Designing a minibinder against an HNH endonuclease

The target is an HNH endonuclease from Enterobacterales: MALTAIRIPESDYLNECFYYEQKTGELFWKHRPLKHFSSSSMQKQLNTRFAGKPAGAFIKTKTGAYRIVRLDGVIYYAHRLIFKMVNGVEPEVVDHIDGNTTNNRIENLRSCTNQDNSKNARLSKTNTSGHTGVSWSHQKKKWWANIVINAKQIYLGSFTDFNKAVEARRNAEIKYGFHDNHGKNRTRFTGETGNER

The starting binder is: MEEVFERMVNLVNQAKSLGMDPDEFVEALKRAVDEDIREEYRRLLEAAEENEEAVRKSGVSEEDFRKYLQAIEILRRYLAQ

Computed backbone of the complex, before any changes:
């Protein structure tokens, strides 16, 4: 018998289950429709108990404190559900930019690969984005990538996908000859002023 | 039997996907599972224990059978009170 990997439910389904309060980063149970349940008795029981209430509970693990949520018999990290609800894509790893694993505001969440997550272990905990030159734009709801060359800020693009923003920054670092200083990307600029689009 | 097997292996797969060891996952169950639903897990454990030999003989991979046994231990610890 073959078993499939456990995936996060689709964002449309998640948005039927939960209300996400953006300014607090909190997730609340909605009043869920009958189609989510095997019976109207189950629907009434669960909606009576949970609708309108905060979803999940905190657990302390050896890597931090996280909110977990049980949905349809499966336990998820709340920050992973939130990321998929907002962005519509299955993340590989979702990390907390400020290092506070209880802060699930979307601007504090980033999608990383496992390879990038290993590199982030060398980054300072005080790095607000986890990657120099990559920042979240609240106005555009996208990741901005930039680099400073000869005291000029060069815009590298905006991206829905955090990893593409990181890739754009890394490509610019190669182009302009950046060097790392304590595991962080640091500028040692000797090249030409970059072009902008 | 097939449903019981899948549910038991999926418990271990959940723990792995969360990056939790068995102790952490037992605590996660205690925190995330409502008392109203706890009895579902008791019935699942009973079915899994009753079907253990049949599952062993069913030709499942050695890895999946180890997960099945690990899930039994997780549920025993979760339900112990």
């Amino acid at each position: 018998m073959a078993l499939t990997a456990i995936r996060i439910p689709e964002s449309d389904y998640l948005n039927e289950c939960f209300y996400y309060e953006q300014k607090t980063g909190e997730l609340f149970w909605k009043h869920r429709p009958l189609k989510h349940f095997s019976s109207s008795s189950m629907q009434k029981q669960l909606n009576t108990r949970f609708a309108g209430k905060p979803a999940g509970a905190f657990i302390k693990t050896k890597t931090g404190a996280y909110r977990i949520v049980r949905l349809d018999g499966v336990i998820y990290y709340a920050h992973r559900l939130i990321f998929k609800m907002v962005n519509g894509v299955e993340p590989e790893v979702v990390d907390h930019i400020d290092g506070n694993t209880t802060n699930n505001r979307i601007e504090n969440l980033r999608s990383c690969t496992n390879q990038d997550n290993s590199k982030n272990a060398r980054l300072s905990k005080t790095n607000t984005s986890g990657h120099t030159g990559v920042s979240w734009s609240h106005q555009k709801k996208k990741w901005w990538a930039n680099i400073v060359i000869n005291a000029k800020q060069i815009y590298l693009g905006s991206f829905t996908d955090f990893n593409k923003a990181v890739e754009a920054r890394r490509n610019a670092e190669i182009k302009y000859g950046f060097h790392d200083n304590h595991g962080k990307n640091r500028t040692r600029f000797t090249g030409e002023t970059g072009n902008e689009r | 039997m097939e449903e019981v097997f899948e549910r038991m292996v999926n418990l271990v797969n959940q723990a792995k996907s969360l990056g939790m060891d068995p102790d952490e996952f037992v605590e996660a169950l205690k925190r995330a599972v409502d008392e109203d639903i706890r009895e579902e897990y008791r019935r699942l454990l009973e079915a899994a224990e009753e079907n253990e030999e049949a599952v062993r003989k069913s030709g499942v991979s050695e890895e999946d059978f180890r997960k099945y046994l690990q899930a039994i231990e997780i549920l025993r610890r979760y339900l112990a009170q």

All structures and outcomes here are computed, not measured, with each effect judged by comparing predicted interfaces.

What happens when the binder takes leucine in place of Ala28 and tryptophan in place of Tyr41? The mutant underperforms the starting design in silico by a wide margin, and both swaps are dropped. Ala28, in the second helix, only grazes the target's Ile59, Ile68 and Ile75, while Tyr41, in the third, hydrogen-bonds to the target's Arg70. The mutant cannot be placed reliably, so crowding at 28 and loss of the hydroxyl at 41 are only possible causes.

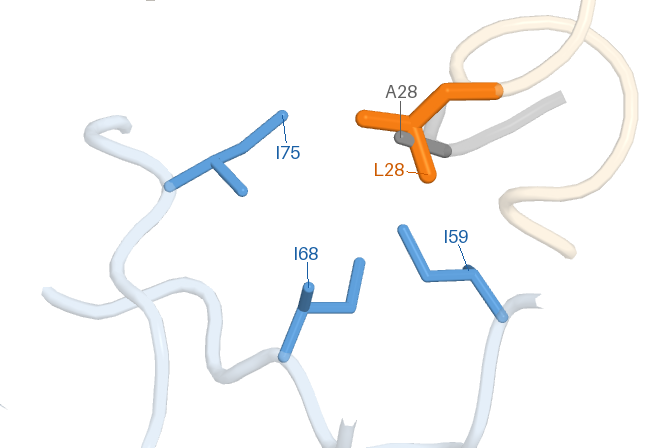
Leucine in place of Ala28 near the target's Ile59, Ile68 and Ile75, with the old side chain gray, the new one orange and target residues blue. Each close-up shows one of several predicted models, with close polar atoms joined by dashes; the text goes by what most predictions agree on, which may be fewer bonds.

How does the binder fare with glycine in place of Val12 and leucine in place of Ala32? It outperforms the start in silico and becomes the working design. Position 12 has no lasting target contact either way. Ala32, in the second helix, rests on the target's Ile75, and leucine extends that contact to Gly56, Ile68, Val69 and Arg70. Filling this largely hydrophobic patch probably helps, though the swaps are not tested apart. Elsewhere, binder Asn13 gains contact with target Ile6, and binder Asp36 loses its salt bridge to target Arg49.

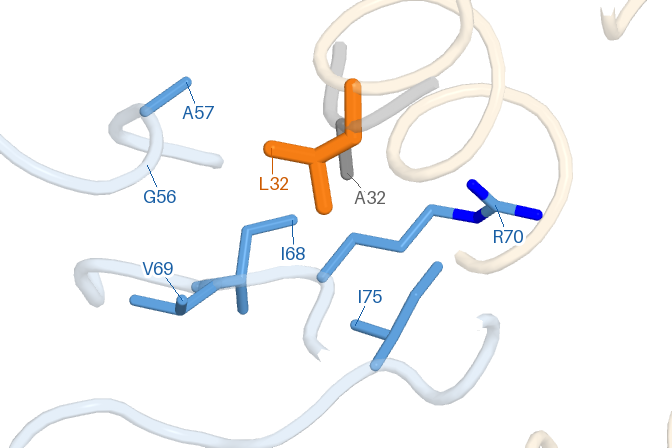
Leucine in place of Ala32, among the target's Gly56, Ile68, Val69, Arg70 and Ile75.

What about tryptophan in place of both Glu24 and Ala28? In silico, this mutant badly underperforms the working design. Glu24, in the second helix, lies against the target's Thr61 and hydrogen-bonds to the backbone of Lys62. No trustworthy arrangement emerges for the mutant, but bulky rings a helical turn apart may be more than this face can hold.

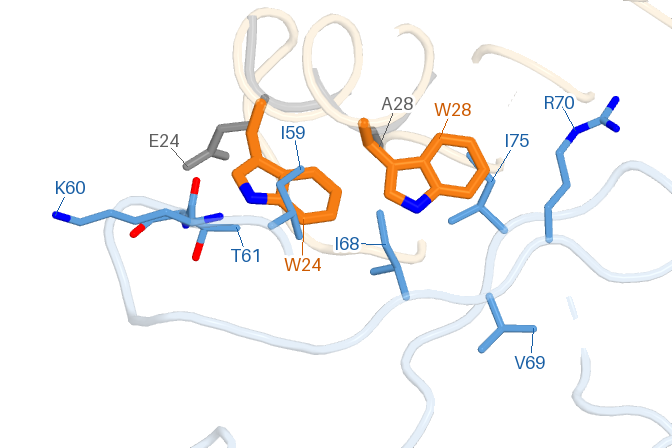
Tryptophans in place of Glu24 and Ala28, laid onto the earlier pose near the target's Ile59, Thr61, Ile68 and Ile75.

What follows from tyrosine in place of Leu18, valine in place of Phe25, methionine in place of Arg31 and glutamine in place of Glu63? The mutant underperforms heavily in silico. Leu18, in the first helix, nestles against the target's Ile75, Tyr76 and Tyr77, with a backbone hydrogen bond to Tyr77. Tyrosine trades all this for contact with target Ile6. Val25 loses phenylalanine's contact with target Ile75, and Met31 touches target Ala57 but gives up arginine's hydrogen bond to the Phe58 backbone. Position 63 stays off the interface, so the other losses are likelier causes.

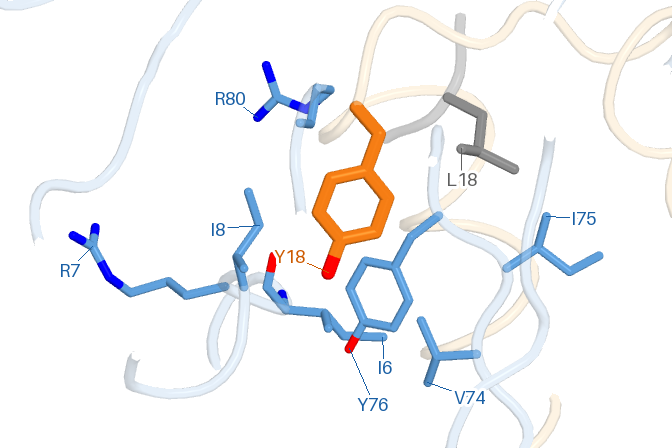
Tyrosine in place of Leu18, with the target's Ile6, Val74, Ile75 and Tyr76.

What comes of leucine in place of Phe5, glutamine in place of Asn13, serine in place of Lys30 and valine in place of Ile37? This mutant outperforms the working design in silico and replaces it, carrying all these swaps forward. Gln13 leans on the target's Ile6 as asparagine did, Val37 brushes target Arg70 as isoleucine did, and positions 5 and 30 stay clear. The contacts do not explain the gain.

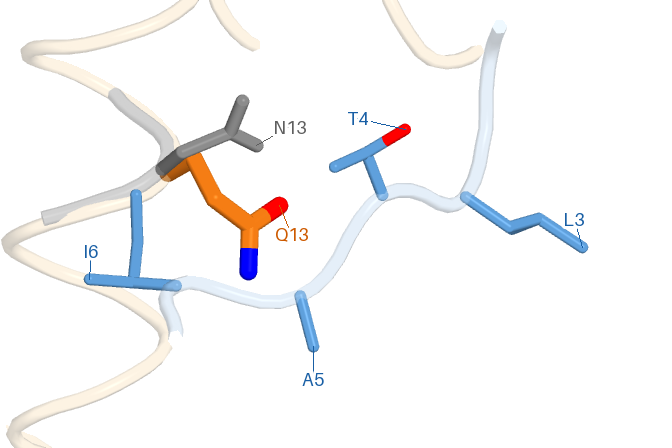
Glutamine in place of Asn13, beside the target's Leu3, Thr4, Ala5 and Ile6.

Suppose the binder has glutamate in place of Arg31, aspartate in place of Leu32, proline in place of Val33 and arginine in place of Glu63: what then? It underperforms sharply in silico. The binder shifts, and Asp32 abandons leucine's patch for a salt bridge with the target's Arg49 and contact with Phe50. Glu31 meets target Ala57 and Ile59 without the bond to Phe58, while Pro33 exchanges contact with target Arg70 for a backbone hydrogen bond to Arg49. The new polar links apparently cannot replace the hydrophobic fit.

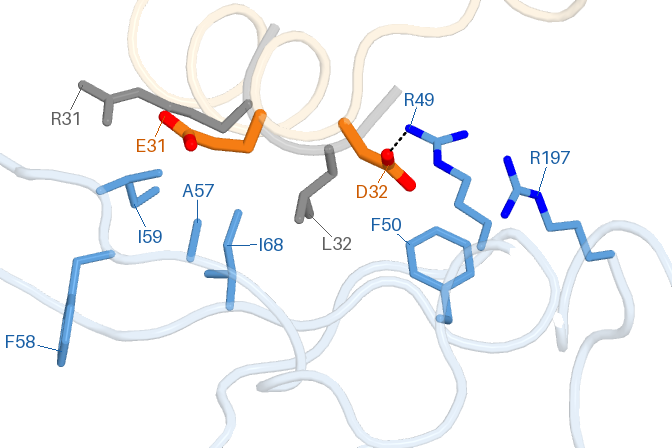
Aspartate in place of Leu32 and glutamate in place of Arg31, with the target's Arg49, Phe50, Ala57 and Ile59.

How do isoleucine in place of Met20 and tryptophan in place of Phe25 work out? Together they underperform greatly in silico. Met20, in the loop after the first helix, lies against the target's Ile59 and Tyr77, which the shorter, branched isoleucine only skims. Trp25 still meets target Ile75, but binder Gln14 loses its hydrogen bond to the target's Gly73 backbone, and binder Val33 and Tyr41 let go of target Arg70. The larger ring may disturb how the helices sit.

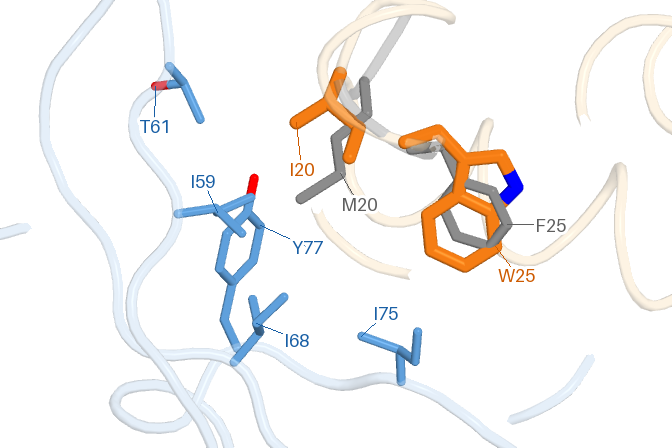
Isoleucine in place of Met20 and tryptophan in place of Phe25, with the target's Ile59, Ile75 and Tyr77.

What if tryptophan in place of Phe25 is paired with glutamine in place of Tyr41? The mutant underperforms in silico by a long way. Trp25 keeps the contact with the target's Ile75 but adds none, and the shorter Gln41 no longer bonds to target Arg70. Both Trp25 mutants lose that hydrogen bond, which suggests it matters without proving it.

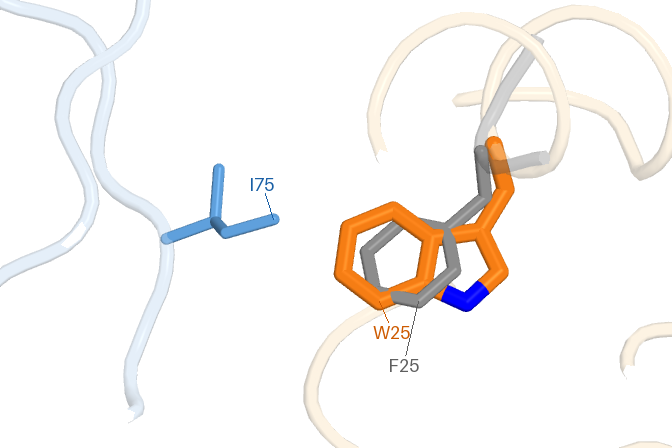
Tryptophan in place of Phe25, next to the target's Ile75.

What is the effect of phenylalanine in place of Leu18 and glutamine in place of Arg31? The pair underperforms severely in silico. Phe18 keeps leucine's contacts and also reaches the target's Ile68, while Gln31 merely grazes target Ala57 and Phe58. Losing arginine's long reach to a backbone carbonyl may be the cost, although the ring at 18 could also fit poorly.

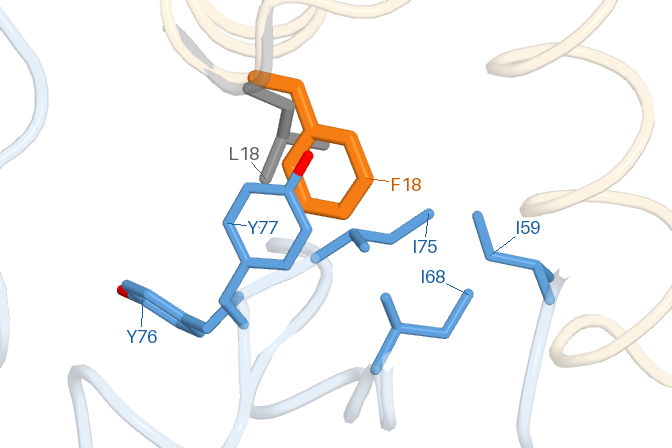
Phenylalanine in place of Leu18, among the target's Ile68, Ile75, Tyr76 and Tyr77.

How does the loop after the second helix take tyrosine in place of Val33 and isoleucine in place of Asp34? In silico, the mutant underperforms by a large margin. Tyr33 keeps valine's contact with the target's Arg70 and adds a hydrogen bond. Ile34 rests on target Arg49 and Phe50 but cannot form aspartate's salt bridge with Arg49. That lost charge pair is a plausible cause, as is tyrosine's bulk.

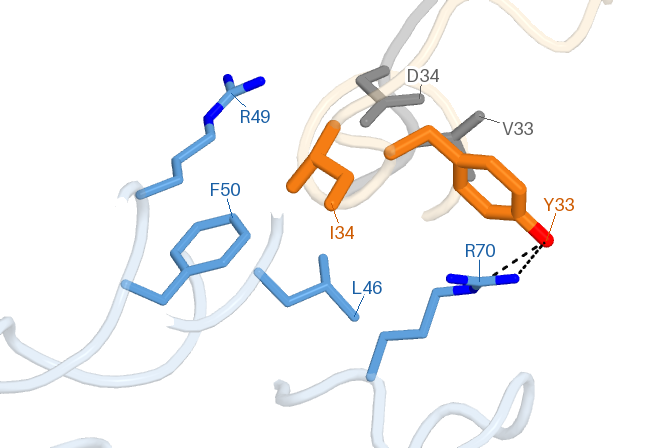
Isoleucine in place of Asp34 and tyrosine in place of Val33, with the target's Arg49, Phe50 and Arg70.

What results from glycine in place of Gln14, methionine in place of Arg31, tyrosine in place of Ser61 and valine in place of Glu63? This mutant drastically underperforms in silico. Gln14, in the first helix, touches the target's Val74 and hydrogen-bonds to the backbone of Gly73 and Ile75, whereas binder positions 61 and 63 are off the interface. The mutant's placement is uncertain, but neither glycine nor methionine can supply the side-chain hydrogen bonds of the residue it replaces.

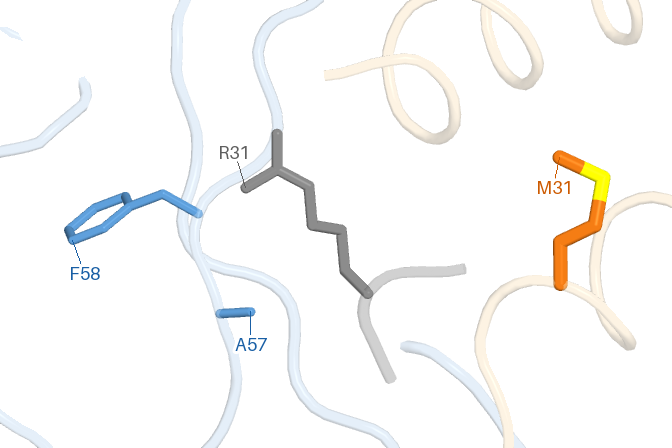
Methionine in place of Arg31, laid onto the earlier pose by the target's Ala57 and Phe58.

And with threonine in place of Gln14, phenylalanine in place of Leu32, serine in place of Asp36 and alanine in place of Tyr41? The binder underperforms badly in silico, with no dependable docking. Asp36 only brushes the target's Gln45, so the other swaps look more suspect. Threonine may be too short for the target's backbone, phenylalanine may be the wrong shape for leucine's patch, and alanine cannot bond to target Arg70.

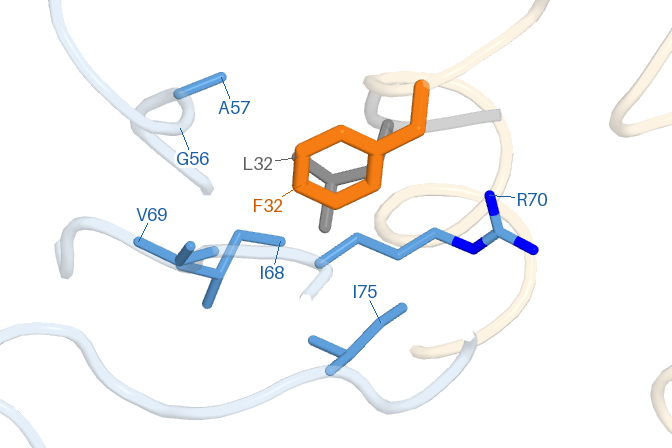
Phenylalanine in place of Leu32, with the target's Gly56, Ile68, Val69, Arg70 and Ile75.

Where do glutamine in place of Asn10, isoleucine in place of Met20, asparagine in place of Asp34 and aspartate in place of Glu63 leave the binder? It underperforms in silico, plainly but not drastically. Position 10 still skims the target's Ile6 and Val74, and 63 stays clear. Ile20 trades target Ile59 and Tyr77 for Thr61, and neutral Asn34 loses the salt bridge to target Arg49. Either change could explain the decline. Since Ile20 is present here too, it probably does not alone explain the larger drop when paired with Trp25.

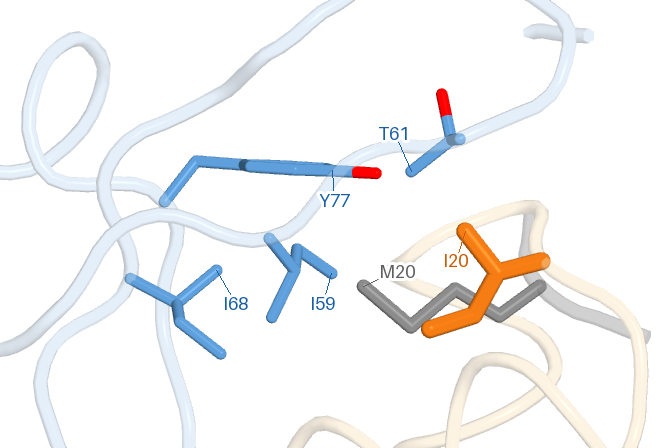
Isoleucine in place of Met20, near the target's Ile59, Thr61 and Tyr77.

What do methionine in place of Gln14 and phenylalanine in place of Ala28 do? They underperform steeply in silico. Phe28 presses against the target isoleucines that alanine only grazed, but the binder moves. Met14 ends up faintly touching target Ala57 and Phe58, without glutamine's hydrogen bonds, and binder Gln13 and Leu18 lose contacts along the first helix. A fuller fit at one spot does not appear to compensate.

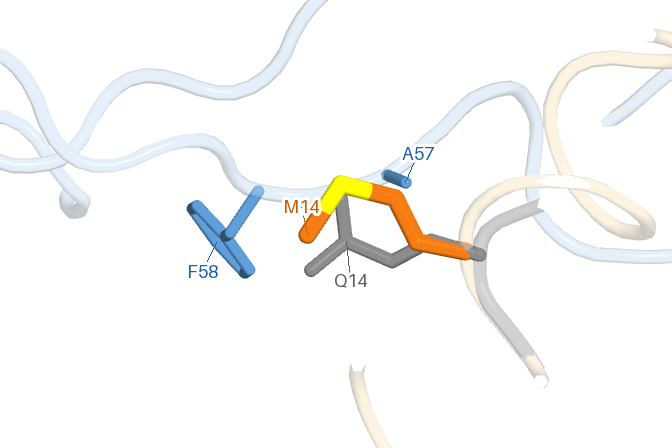
Methionine in place of Gln14 by the target's Ala57 and Phe58, with the old binder laid onto the new pose.

What if methionine in place of Gln14 comes with lysine in place of Leu18, glutamate in place of Asp36 and arginine in place of Lys67? In silico, the mutant underperforms markedly. The binder repositions, with Met14 against the target's Ile75 and Tyr77 and Lys18 moving to Thr61, Tyr66 and the Lys62 backbone while still touching Tyr77. Glu36 hydrogen-bonds to target Gln45 and position 67 stays clear, but binder Arg7 nears the like-charged target Arg70. The swaps at 14 and 18 probably unseat the first helix.

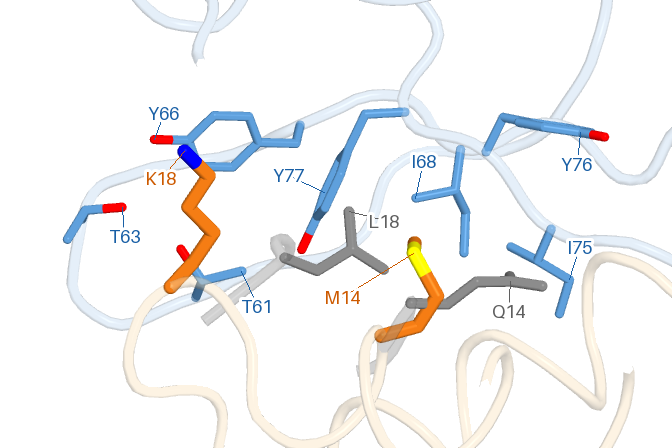
Lysine in place of Leu18 and methionine in place of Gln14 near the target's Thr61, Tyr66, Ile75 and Tyr77, with the old binder laid onto the new pose.

How does a mutant do with threonine in place of Gln13 and tyrosine in place of Gln14, plus glutamine in place of Ala28 and tyrosine in place of Leu32? It underperforms enormously in silico and finds no convincing placement. The swaps alter the residues facing the target's Ile6 and the Gly73 and Ile75 backbone, and put larger polar groups beside its isoleucines. Any of these could be responsible.

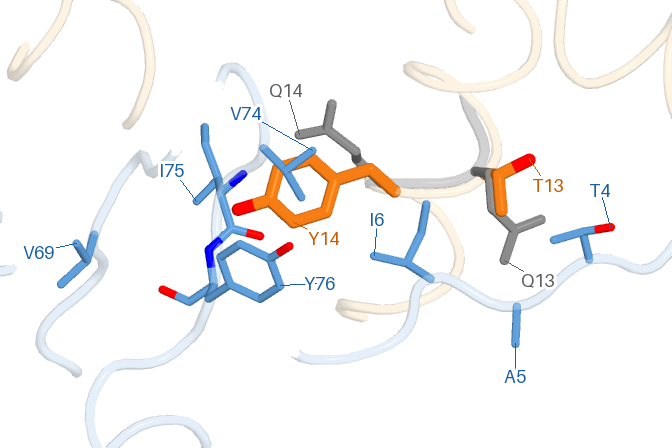
Tyrosine in place of Gln14 and threonine in place of Gln13, laid onto the earlier pose near the target's Ile6, Val74 and Ile75.

What about threonine in place of Asp21, arginine in place of Ala28, asparagine in place of Tyr41 and serine in place of Glu63? Large underperformance follows in silico, and the complex is too uncertain to interpret. Asp21 has only slight contact with the target's Lys62, and Glu63 has none. More likely, arginine is too large beside the target's isoleucines, or asparagine cannot reach target Arg70.

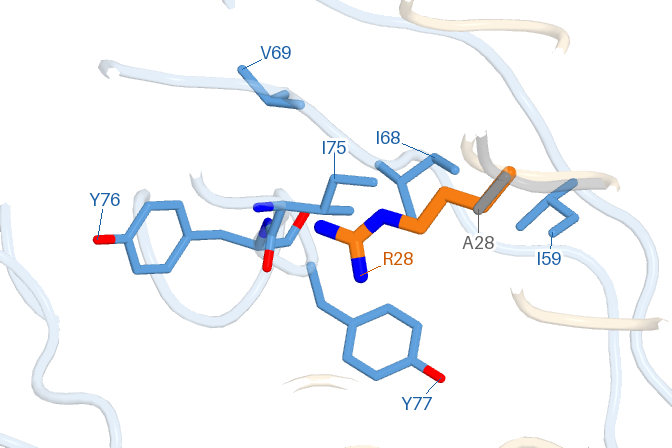
Arginine in place of Ala28, laid onto the earlier pose near the target's Ile59, Ile68 and Ile75.

What happens with isoleucine in place of Met20, phenylalanine in place of Glu24, threonine in place of Leu29 and methionine in place of Leu32? The mutant underperforms strongly in silico and cannot be docked with any certainty. Phenylalanine lacks the carboxylate to bond with the target's Lys62 backbone, and methionine may fill leucine's patch less snugly. Leu29 only skims target Ile75, though a polar replacement might weaken the binder's own core. These effects cannot be separated.

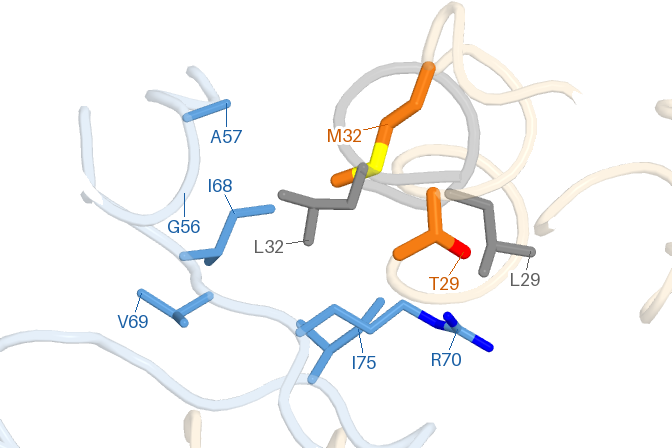
Methionine in place of Leu32 and threonine in place of Leu29, laid onto the earlier pose near the target's Ile68, Arg70 and Ile75.

The best design overall carries Leu5, Gly12, Gln13, Ser30, Leu32 and Val37. It far outperforms the start in silico, and its interface is predicted with confidence.

Its sequence is: MEEVLERMVNLGQQAKSLGMDPDEFVEALSRLVDEDVREEYRRLLEAAEENEEAVRKSGVSEEDFRKYLQAIEILRRYLAQ

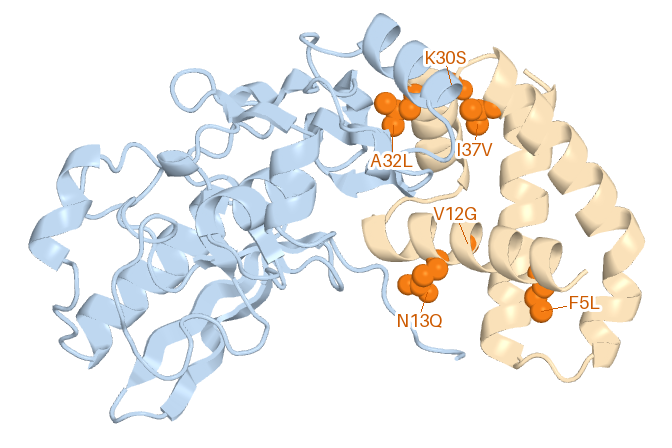
The whole final complex, with the target pale blue, the binder pale orange and the side chains that differ from the start as orange spheres.

The predictions favor a binder that covers the target's hydrophobic strand surface with well-fitted side chains. That means leucine at binder position 32 against target Ile68, Val69 and Ile75, leucine at 18 against Ile75, Tyr76 and Tyr77, methionine at 20 against Ile59 and Tyr77, and phenylalanine at 25 against Ile75. Around these they favor polar residues with the reach to find a partner: binder Gln14 to the target's Gly73 and Ile75 backbone, Glu24 to the Lys62 backbone, Arg31 to the Phe58 backbone, Asp34 to Arg49, and Tyr41 to Arg70.

They disfavor anything larger than alanine at binder position 28, aromatic or charged replacements at 18 and 32, tryptophan at 25, and giving up those polar links for extra hydrophobic contact. Because every mutant combines several swaps, these preferences are inferred from patterns, and none is established for a single position.